# Nanobody contacts on an Aminivibrio MoaD/ThiS protein

The target was a MoaD/ThiS family protein from Aminivibrio, part of a family of small sulfur carriers. The site combined a partly hydrophobic strand surface with adjoining loops, and the binder was a 117-residue nanobody.

Target: MQYTVRFFGVLAMNLGVTSGEAVVLELPENPVYGDVLDGIRERFAGHIPPSMWDEEAGCLHRGILAFGADGKFLARNRDLPLPGGGEVRFHLPLSGG

Starting nanobody: QVQLAESGGGLVQPGGSLRLSCSASGGFDGVLYAGWYRQAPGKQRELVASIIMFEEGETNYADSVKGRFTISRDNVEKRVYLEMNNLKPEDTAVYYCNAIEDGDEYWGQGTQVTVSS

Predicted starting complex, target first:
């Protein structure tokens, strides 16, 4: 099935997309968050800096925050059901201090 | 570890107002996201409102509360609020504060809001 994700700010720039641009992934039927993460890794192979990915967790780095279009936070748990609003949005906060 | 505490719940008539407050041990200085969830008897916990604590501080609301509820933060008092106006019986639930600090998710114990004539 097709699923939309969006990346914002410097995270979008690092991935070579426009901030807020819809990125469409092809996922299995009845996907969970881990399927979205796998789709991102496949879609951006060669563009994801090693520091953006946590190999042990199979997720993006803990500094990258994920939210549904409904505003629901997605913890770094691959088994989470997908949020409402039909997409996941990713941010990398830069104000870290 | 962050400990969250909600206050401001109670019994109110339909059409009434309440303000919920969430405090964090050590304040909200490292918190990147705060949210209010609610759980009514027999229902799943649902997001009511959220605010990101970085960039422009974008807010989000459940459709059922848009125009009636307002989430806000107070950087001086180190609190997050939920202003609830024009309350309806369907708003009756336990309300939970939620926060994200350094990639970790924290929850408060909950505060009861009851809207009844």
């Amino acid at each position: 099935m097709q699923y939309t994700v969006r990346f914002f700010g410097v995270l979008a720039m690092n991935l070579g997309v426009t901030s807020g641009e819809a990125v469409v992934l092809e996922l299995p039927e009845n996907p969970v968050y881990g399927d979205v993460l796998d789709g991102i890794r496949e879609r951006f192979a060669g563009h994801i800096p090693p520091s953006m990915w946590d190999e042990e967790a199979g997720c993006l780095h803990r500094g990258i925050l994920a939210f549904g279009a409904d505003g629901k936070f997605l913890a770094r748990n691959r088994d989470l059901p997908l949020p409402g609003g039909g997409e996941v949005r990713f941010h990398l906060p830069l104000s870290g201090g | 570890q962050v400990q969250l505490a909600e206050s401001g719940g109670g019994l109110v008539q339909p059409g009434g107002s309440l303000r919920l407050s969430c405090s964090a041990s050590g304040g909200f200085d490292g918190v990147l996201y705060a949210g209010w969830y609610r759980q009514a008897p027999g229902k799943q916990r649902e997001l009511v409102a959220s605010i990101i604590m970085f960039e422009e501080g974008e807010t989000n609301y459940a459709d059922s509360v848009k125009g009636r509820f307002t989430i806000s933060r107070d950087n001086v008092e180190k609190r997050v609020y939920l202003e609830m106006n024009n309350l309806k019986p369907e708003d009756t639930a336990v309300y939970y504060c939620n926060a994200i600090e350094d990639g970790d998710e924290y929850w408060g114990q909950g505060t009861q809001v009851t809207v009844s004539s």

All structures and changes in binding described here came from computation, and none was measured. Numbering runs sequentially along each chain, without an antibody scheme. Mutations always refer to the nanobody, and each mutant was built on and compared with the incumbent, the best design up to that point.

## CDR3 and the surface around target F73

The mutation I100V shortened a CDR3 side chain that rested on target F73. Predicted affinity was higher, and the mutant became the incumbent. Valine kept the contact, so the smaller branched group may simply have fitted the ring more comfortably.

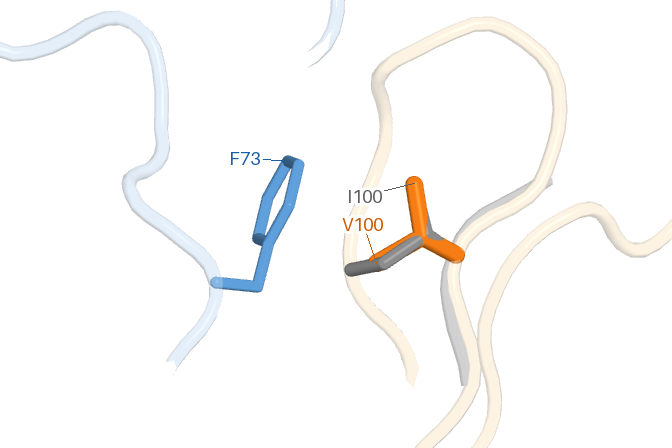
I100V beside target F73, with the old side chain gray, the new one orange and target residues blue. Here and below, any dashes link polar atoms that lie close in one sampled model; a bond that most other predictions lack is treated as absent in the text.

Y33Q, V100S and D102E came together. In CDR1, Y33 lay against target F67 and F73 and hydrogen-bonded to the G71 backbone; in CDR3, V100 touched target F73 and D102 formed a salt bridge with target R62. The mutant scored far below the incumbent. It had no reliable binding pose, perhaps because two groups covering the phenylalanines had turned polar at once.

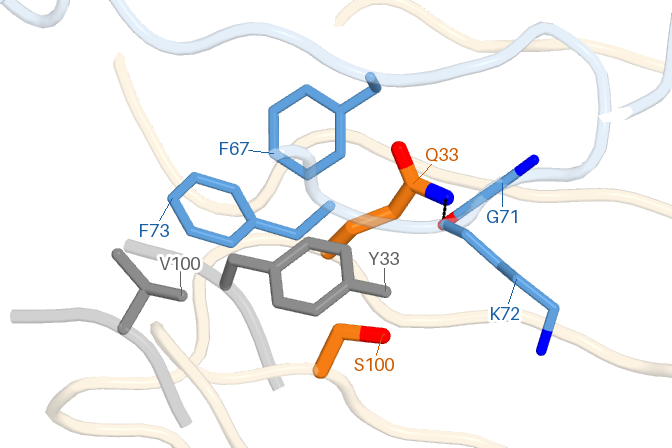
Y33Q and V100S with target F67, G71, K72 and F73.

I52L altered a CDR2 contact with target F67, while G103Q added a side chain where CDR3 only grazed target R62 and F73. The pair outperformed the incumbent in silico and was kept. L52 stayed on F67, and Q103 hydrogen-bonded to the target backbone at R62 and I64 while leaning on R62 and R76. Binder F54 lost touch with target L65. The new hydrogen bonds plausibly helped, though neither mutation was tested alone.

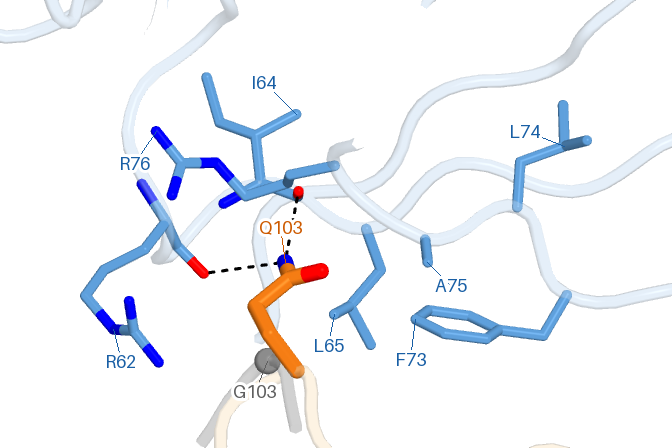
G103Q with target R62, I64, L65, F73 and R76.

## The loop at target G71

Y33V, S50Q and E105R changed two residues hydrogen-bonded to the target G71 backbone, Y33 and the CDR2 serine, along with a CDR3 glutamate lying on target F73. Predicted affinity was far lower. No dependable pose emerged, leaving the cause unresolved among the three.

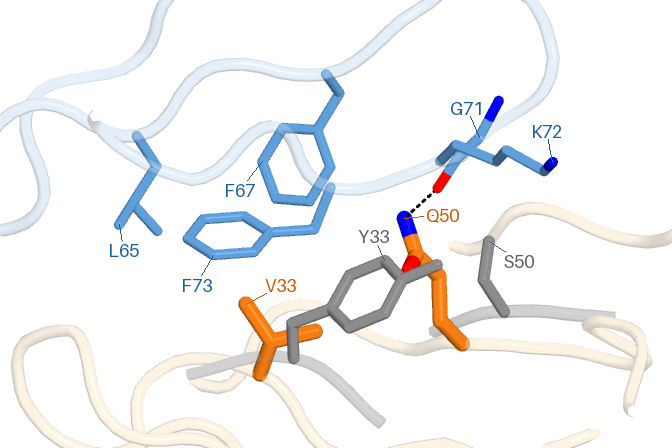
Y33V and S50Q near target F67, G71, K72 and F73.

S50K replaced that same serine, a partner of target G71, on its own. The mutant underperformed badly in silico and could not be placed with confidence. Serine bonds at short range, so a long lysine probably lacked room, and its charge may have been unwelcome near target K72.

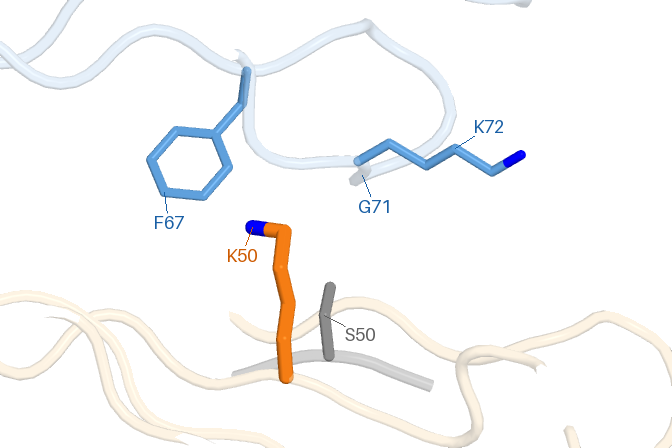
S50K near target F67, G71 and K72.

Y33Q alone exchanged the ring that touched target F67, F73 and G71 for an amide. It scored about level with the incumbent, which stayed. Glutamine retained F67 and the G71 hydrogen bond but gave up F73. Binder E55 gained a hydrogen bond to target H91, while binder S50, N60 and D102 lost theirs to the target backbone. The ring thus looked dispensable here, suggesting that Y33Q had not sunk the earlier triple mutant by itself.

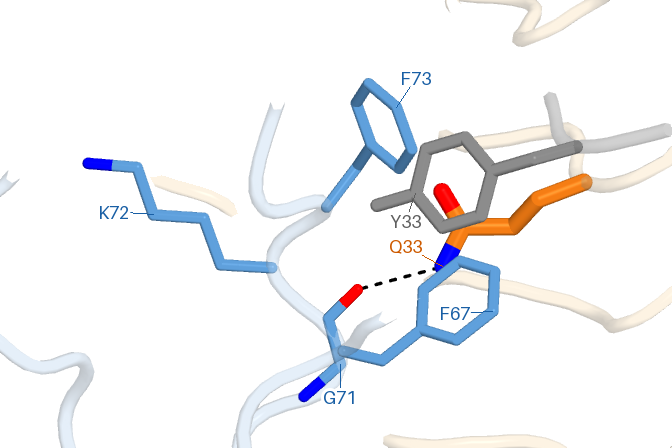
Y33Q with target F67, G71, K72 and F73.

## CDR2 and its neighbours

F54M changed the CDR2 ring that sat on target H91 and P93. Predicted affinity fell far below the incumbent's. Methionine reached both residues, although binder E105 slipped off target F73. A flat, rigid ring probably matched the histidine and proline rings better than a flexible chain could.

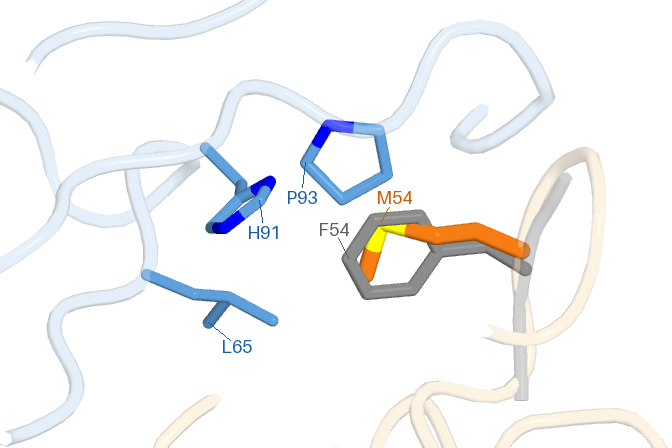
F54M with target L65, H91 and P93.

Y33W enlarged the residue contacting target F67, F73 and G71, and L52N made another F67 contact polar. Together they scored far below the incumbent. Tryptophan preserved the tyrosine's contacts, but N52 held none steadily. Binder F54 picked up target L65 and F67, and N60 lost its hydrogen bond to target A69. Removing leucine's hydrophobic cover was a likely cost, though tryptophan's bulk could have contributed.

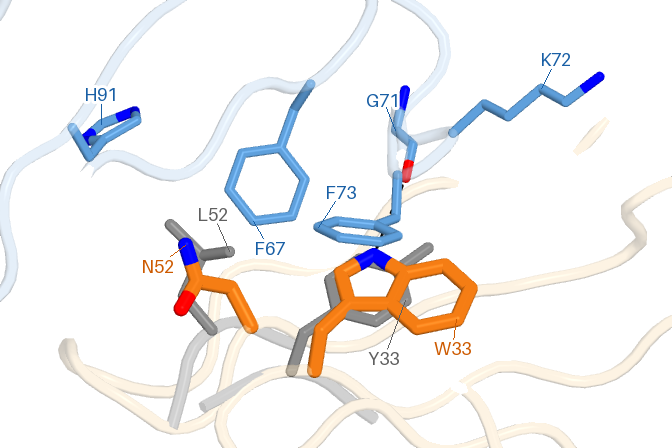
Y33W and L52N with target F67, G71, F73 and H91.

E56G removed a CDR2 side chain that had no lasting target contact. Predicted affinity was essentially unchanged, and the incumbent remained. Glycine made no steady contact either, as expected for a position outside the interface.

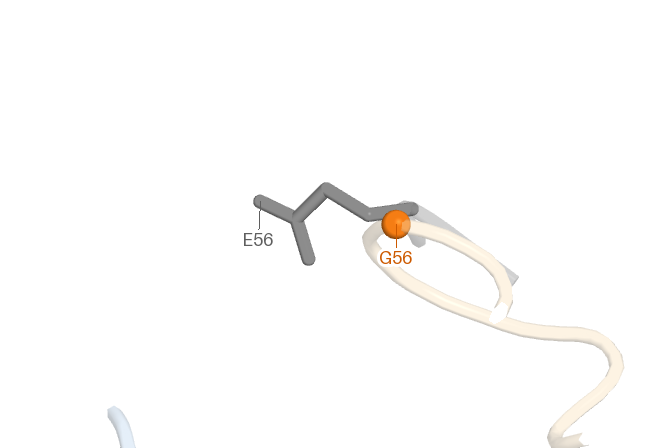
E56G, with no target residue near enough to be drawn.

L32Y, S50D and Q103N involved all three CDRs. L32 had rested on target L65 and P93, S50 had bonded to G71, and Q103 to R62 and I64. The mutant heavily underperformed in silico and lacked a credible pose. As with the other S50 replacements, crowding by G71 was possible, but the bulkier residue 32 or shorter amide at 103 might also have hurt.

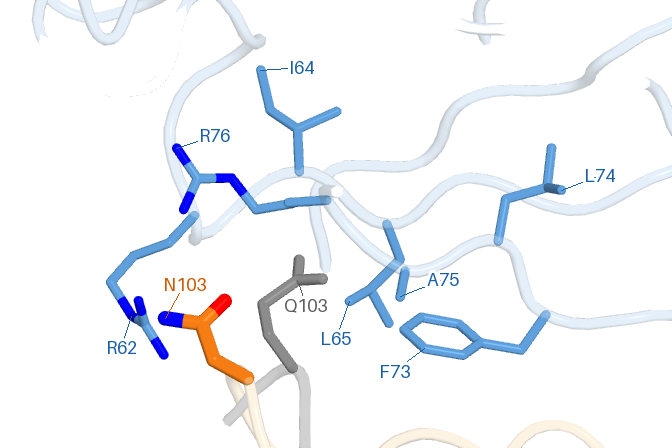
Q103N laid onto the earlier design's pose, with target R62, I64, L65 and R76.

Y33Q and F54M were then combined, replacing the ring on target F67, F73 and G71 and the one on H91 and P93. Predicted affinity was much lower. Q33 kept F67 and G71, while M54 touched only P93. Binder V100 and Q103 gained contacts, but L47, S50 and L52 each lost one. The single mutants pointed to F54M as the main liability.

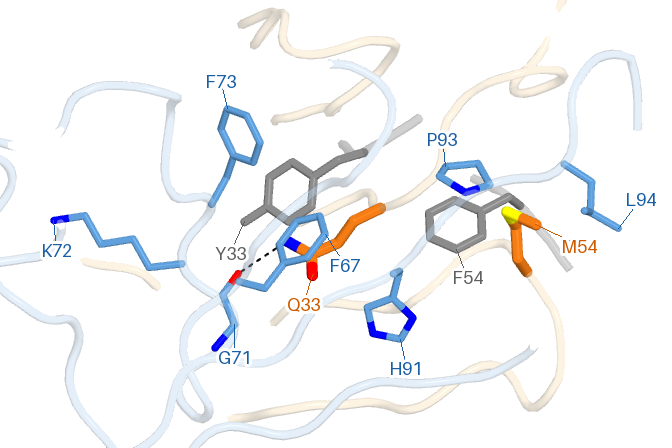
Y33Q and F54M with target F67, G71, F73, H91 and P93.

## From target P93 to R62

V31I and L32Q in CDR1 accompanied G57D in CDR2. Of the old residues, only L32 steadily touched the target, at L65 and P93. This mutant scored above the incumbent and replaced it. Q32 kept both contacts, I31 and D57 made no steady ones, and binder D102 lost its salt bridge to target R62. The contacts did not explain the gain.

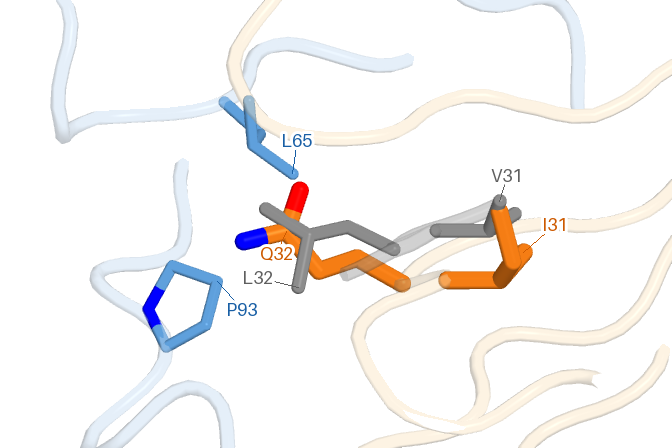
L32Q and V31I with target L65 and P93.

F54K put a charge in place of the ring on target H91 and P93. With it, Q103G removed the side chain that bonded to the target R62 and I64 backbone and lay against R62, L65 and R76. Predicted affinity was far lower. The pose shifted, K54 found no stable partner, and G103 merely brushed R62 and F73. A salt bridge gained between binder D104 and target R62 apparently could not offset losing two anchors.

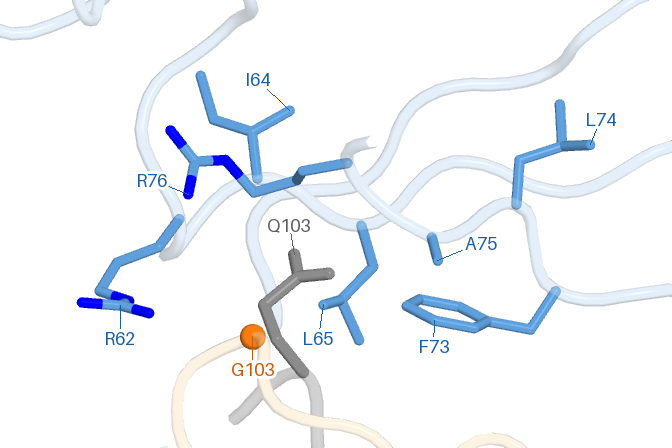
Q103G with target R62, I64, L65, F73 and R76.

F54I, E58Q and V100L changed the contact with target H91 and P93, a CDR2 glutamate skimming target R89 and H91, and the valine on target F73. The result scored far below the incumbent. I54 retained both partners, Q58 had no steady one, and L100 spread across L65, F67 and F73. Binder Y33 lost F73, and D102 its hydrogen bond to R62. Losing the ring at 54 probably mattered, and leucine may have crowded Y33.

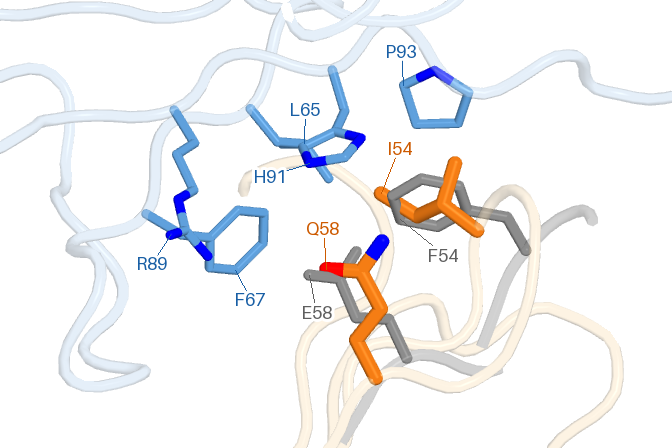
F54I and E58Q with target L65, F67, R89, H91 and P93.

Y33W and F54V enlarged the ring on target F67, F73 and G71 and removed the one on H91 and P93. The pair underperformed in silico. W33 lost F73, V54 reached only P93, and binder S50 no longer bonded to G71. Valine was presumably too small to span both partners, though its share of the loss was uncertain.

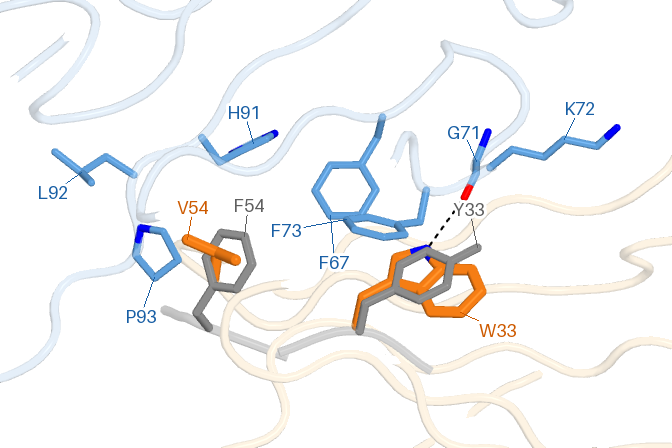
Y33W and F54V with target F67, G71, F73, H91 and P93.

S50N, E58W and E105G replaced the serine bonded to target G71 and two glutamates at the fringe, E58 by target R89 and H91 and E105 by F73. Predicted affinity dropped steeply. No trustworthy pose remained, as with every larger residue tried at 50, although the other mutations could not be cleared.

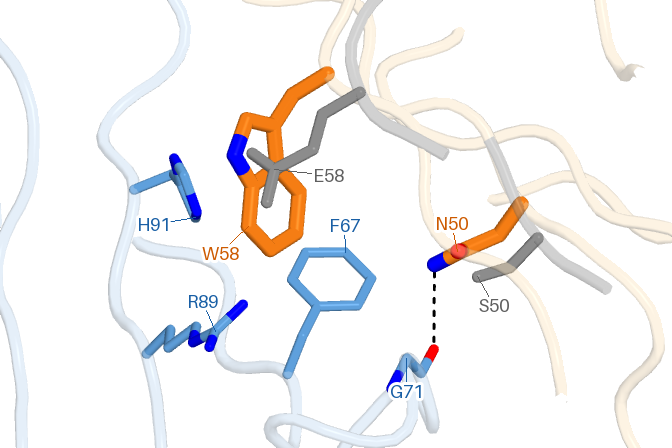
E58W and S50N near target F67, G71, R89 and H91.

Q103Y swapped in a ring for the amide that bonded to the target R62 and I64 backbone and touched L65 and R76. It scored far below the incumbent. Tyrosine contacted target R62, I64, L65, F73 and R76 but kept only the I64 hydrogen bond. Binder F54 gained target F67 and D104 a salt bridge to R62, while L52 lost H91. Broader contact seemed a poor substitute for a slim amide bonding at both backbone positions.

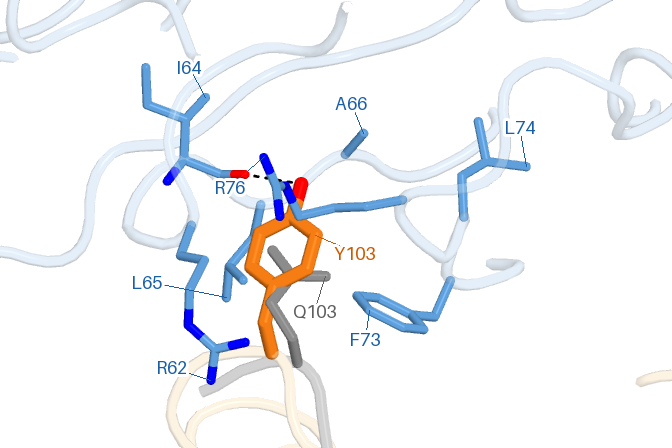
Q103Y with target R62, I64, L65, F73 and R76.

## The whole interface

The best design carried V31I, L32Q, I52L, G57D, I100V and G103Q. Its predicted affinity was far higher than the starting nanobody's, and its modelled interface was moderately confident.

Best design: QVQLAESGGGLVQPGGSLRLSCSASGGFDGIQYAGWYRQAPGKQRELVASILMFEEDETNYADSVKGRFTISRDNVEKRVYLEMNNLKPEDTAVYYCNAVEDQDEYWGQGTQVTVSS

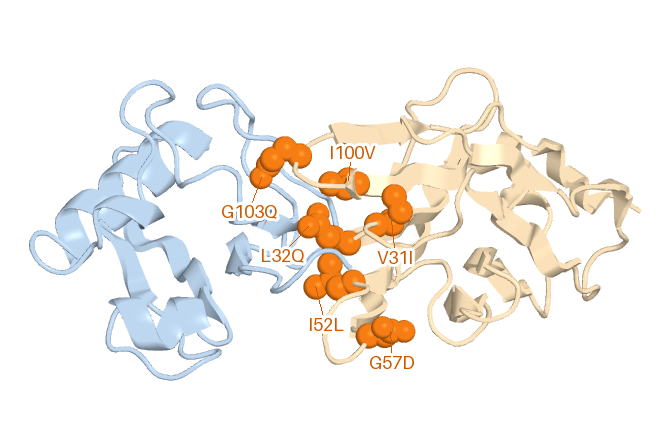
The final complex, with the target pale blue, the binder pale orange and side chains that differ from the start as orange spheres.

The predictions favored phenylalanine at binder position 54 over target H91 and P93, a compact valine at 100 against F73, and a hydrophobic residue such as leucine at 52 on F67. They also favored polar groups able to reach the target backbone: a small serine at 50 for G71, and glutamine at 103 for R62 and I64. Position 33 accepted tyrosine or glutamine, both touching F67 and bonding to G71, and glutamine at 32 suited L65 and P93.

The changes to avoid, by these predictions, were larger residues at 50, non-aromatic ones at 54 and a bulky ring at 103. Extra contacts or an added salt bridge to target R62 were not enough to raise predicted affinity when those anchors were disturbed.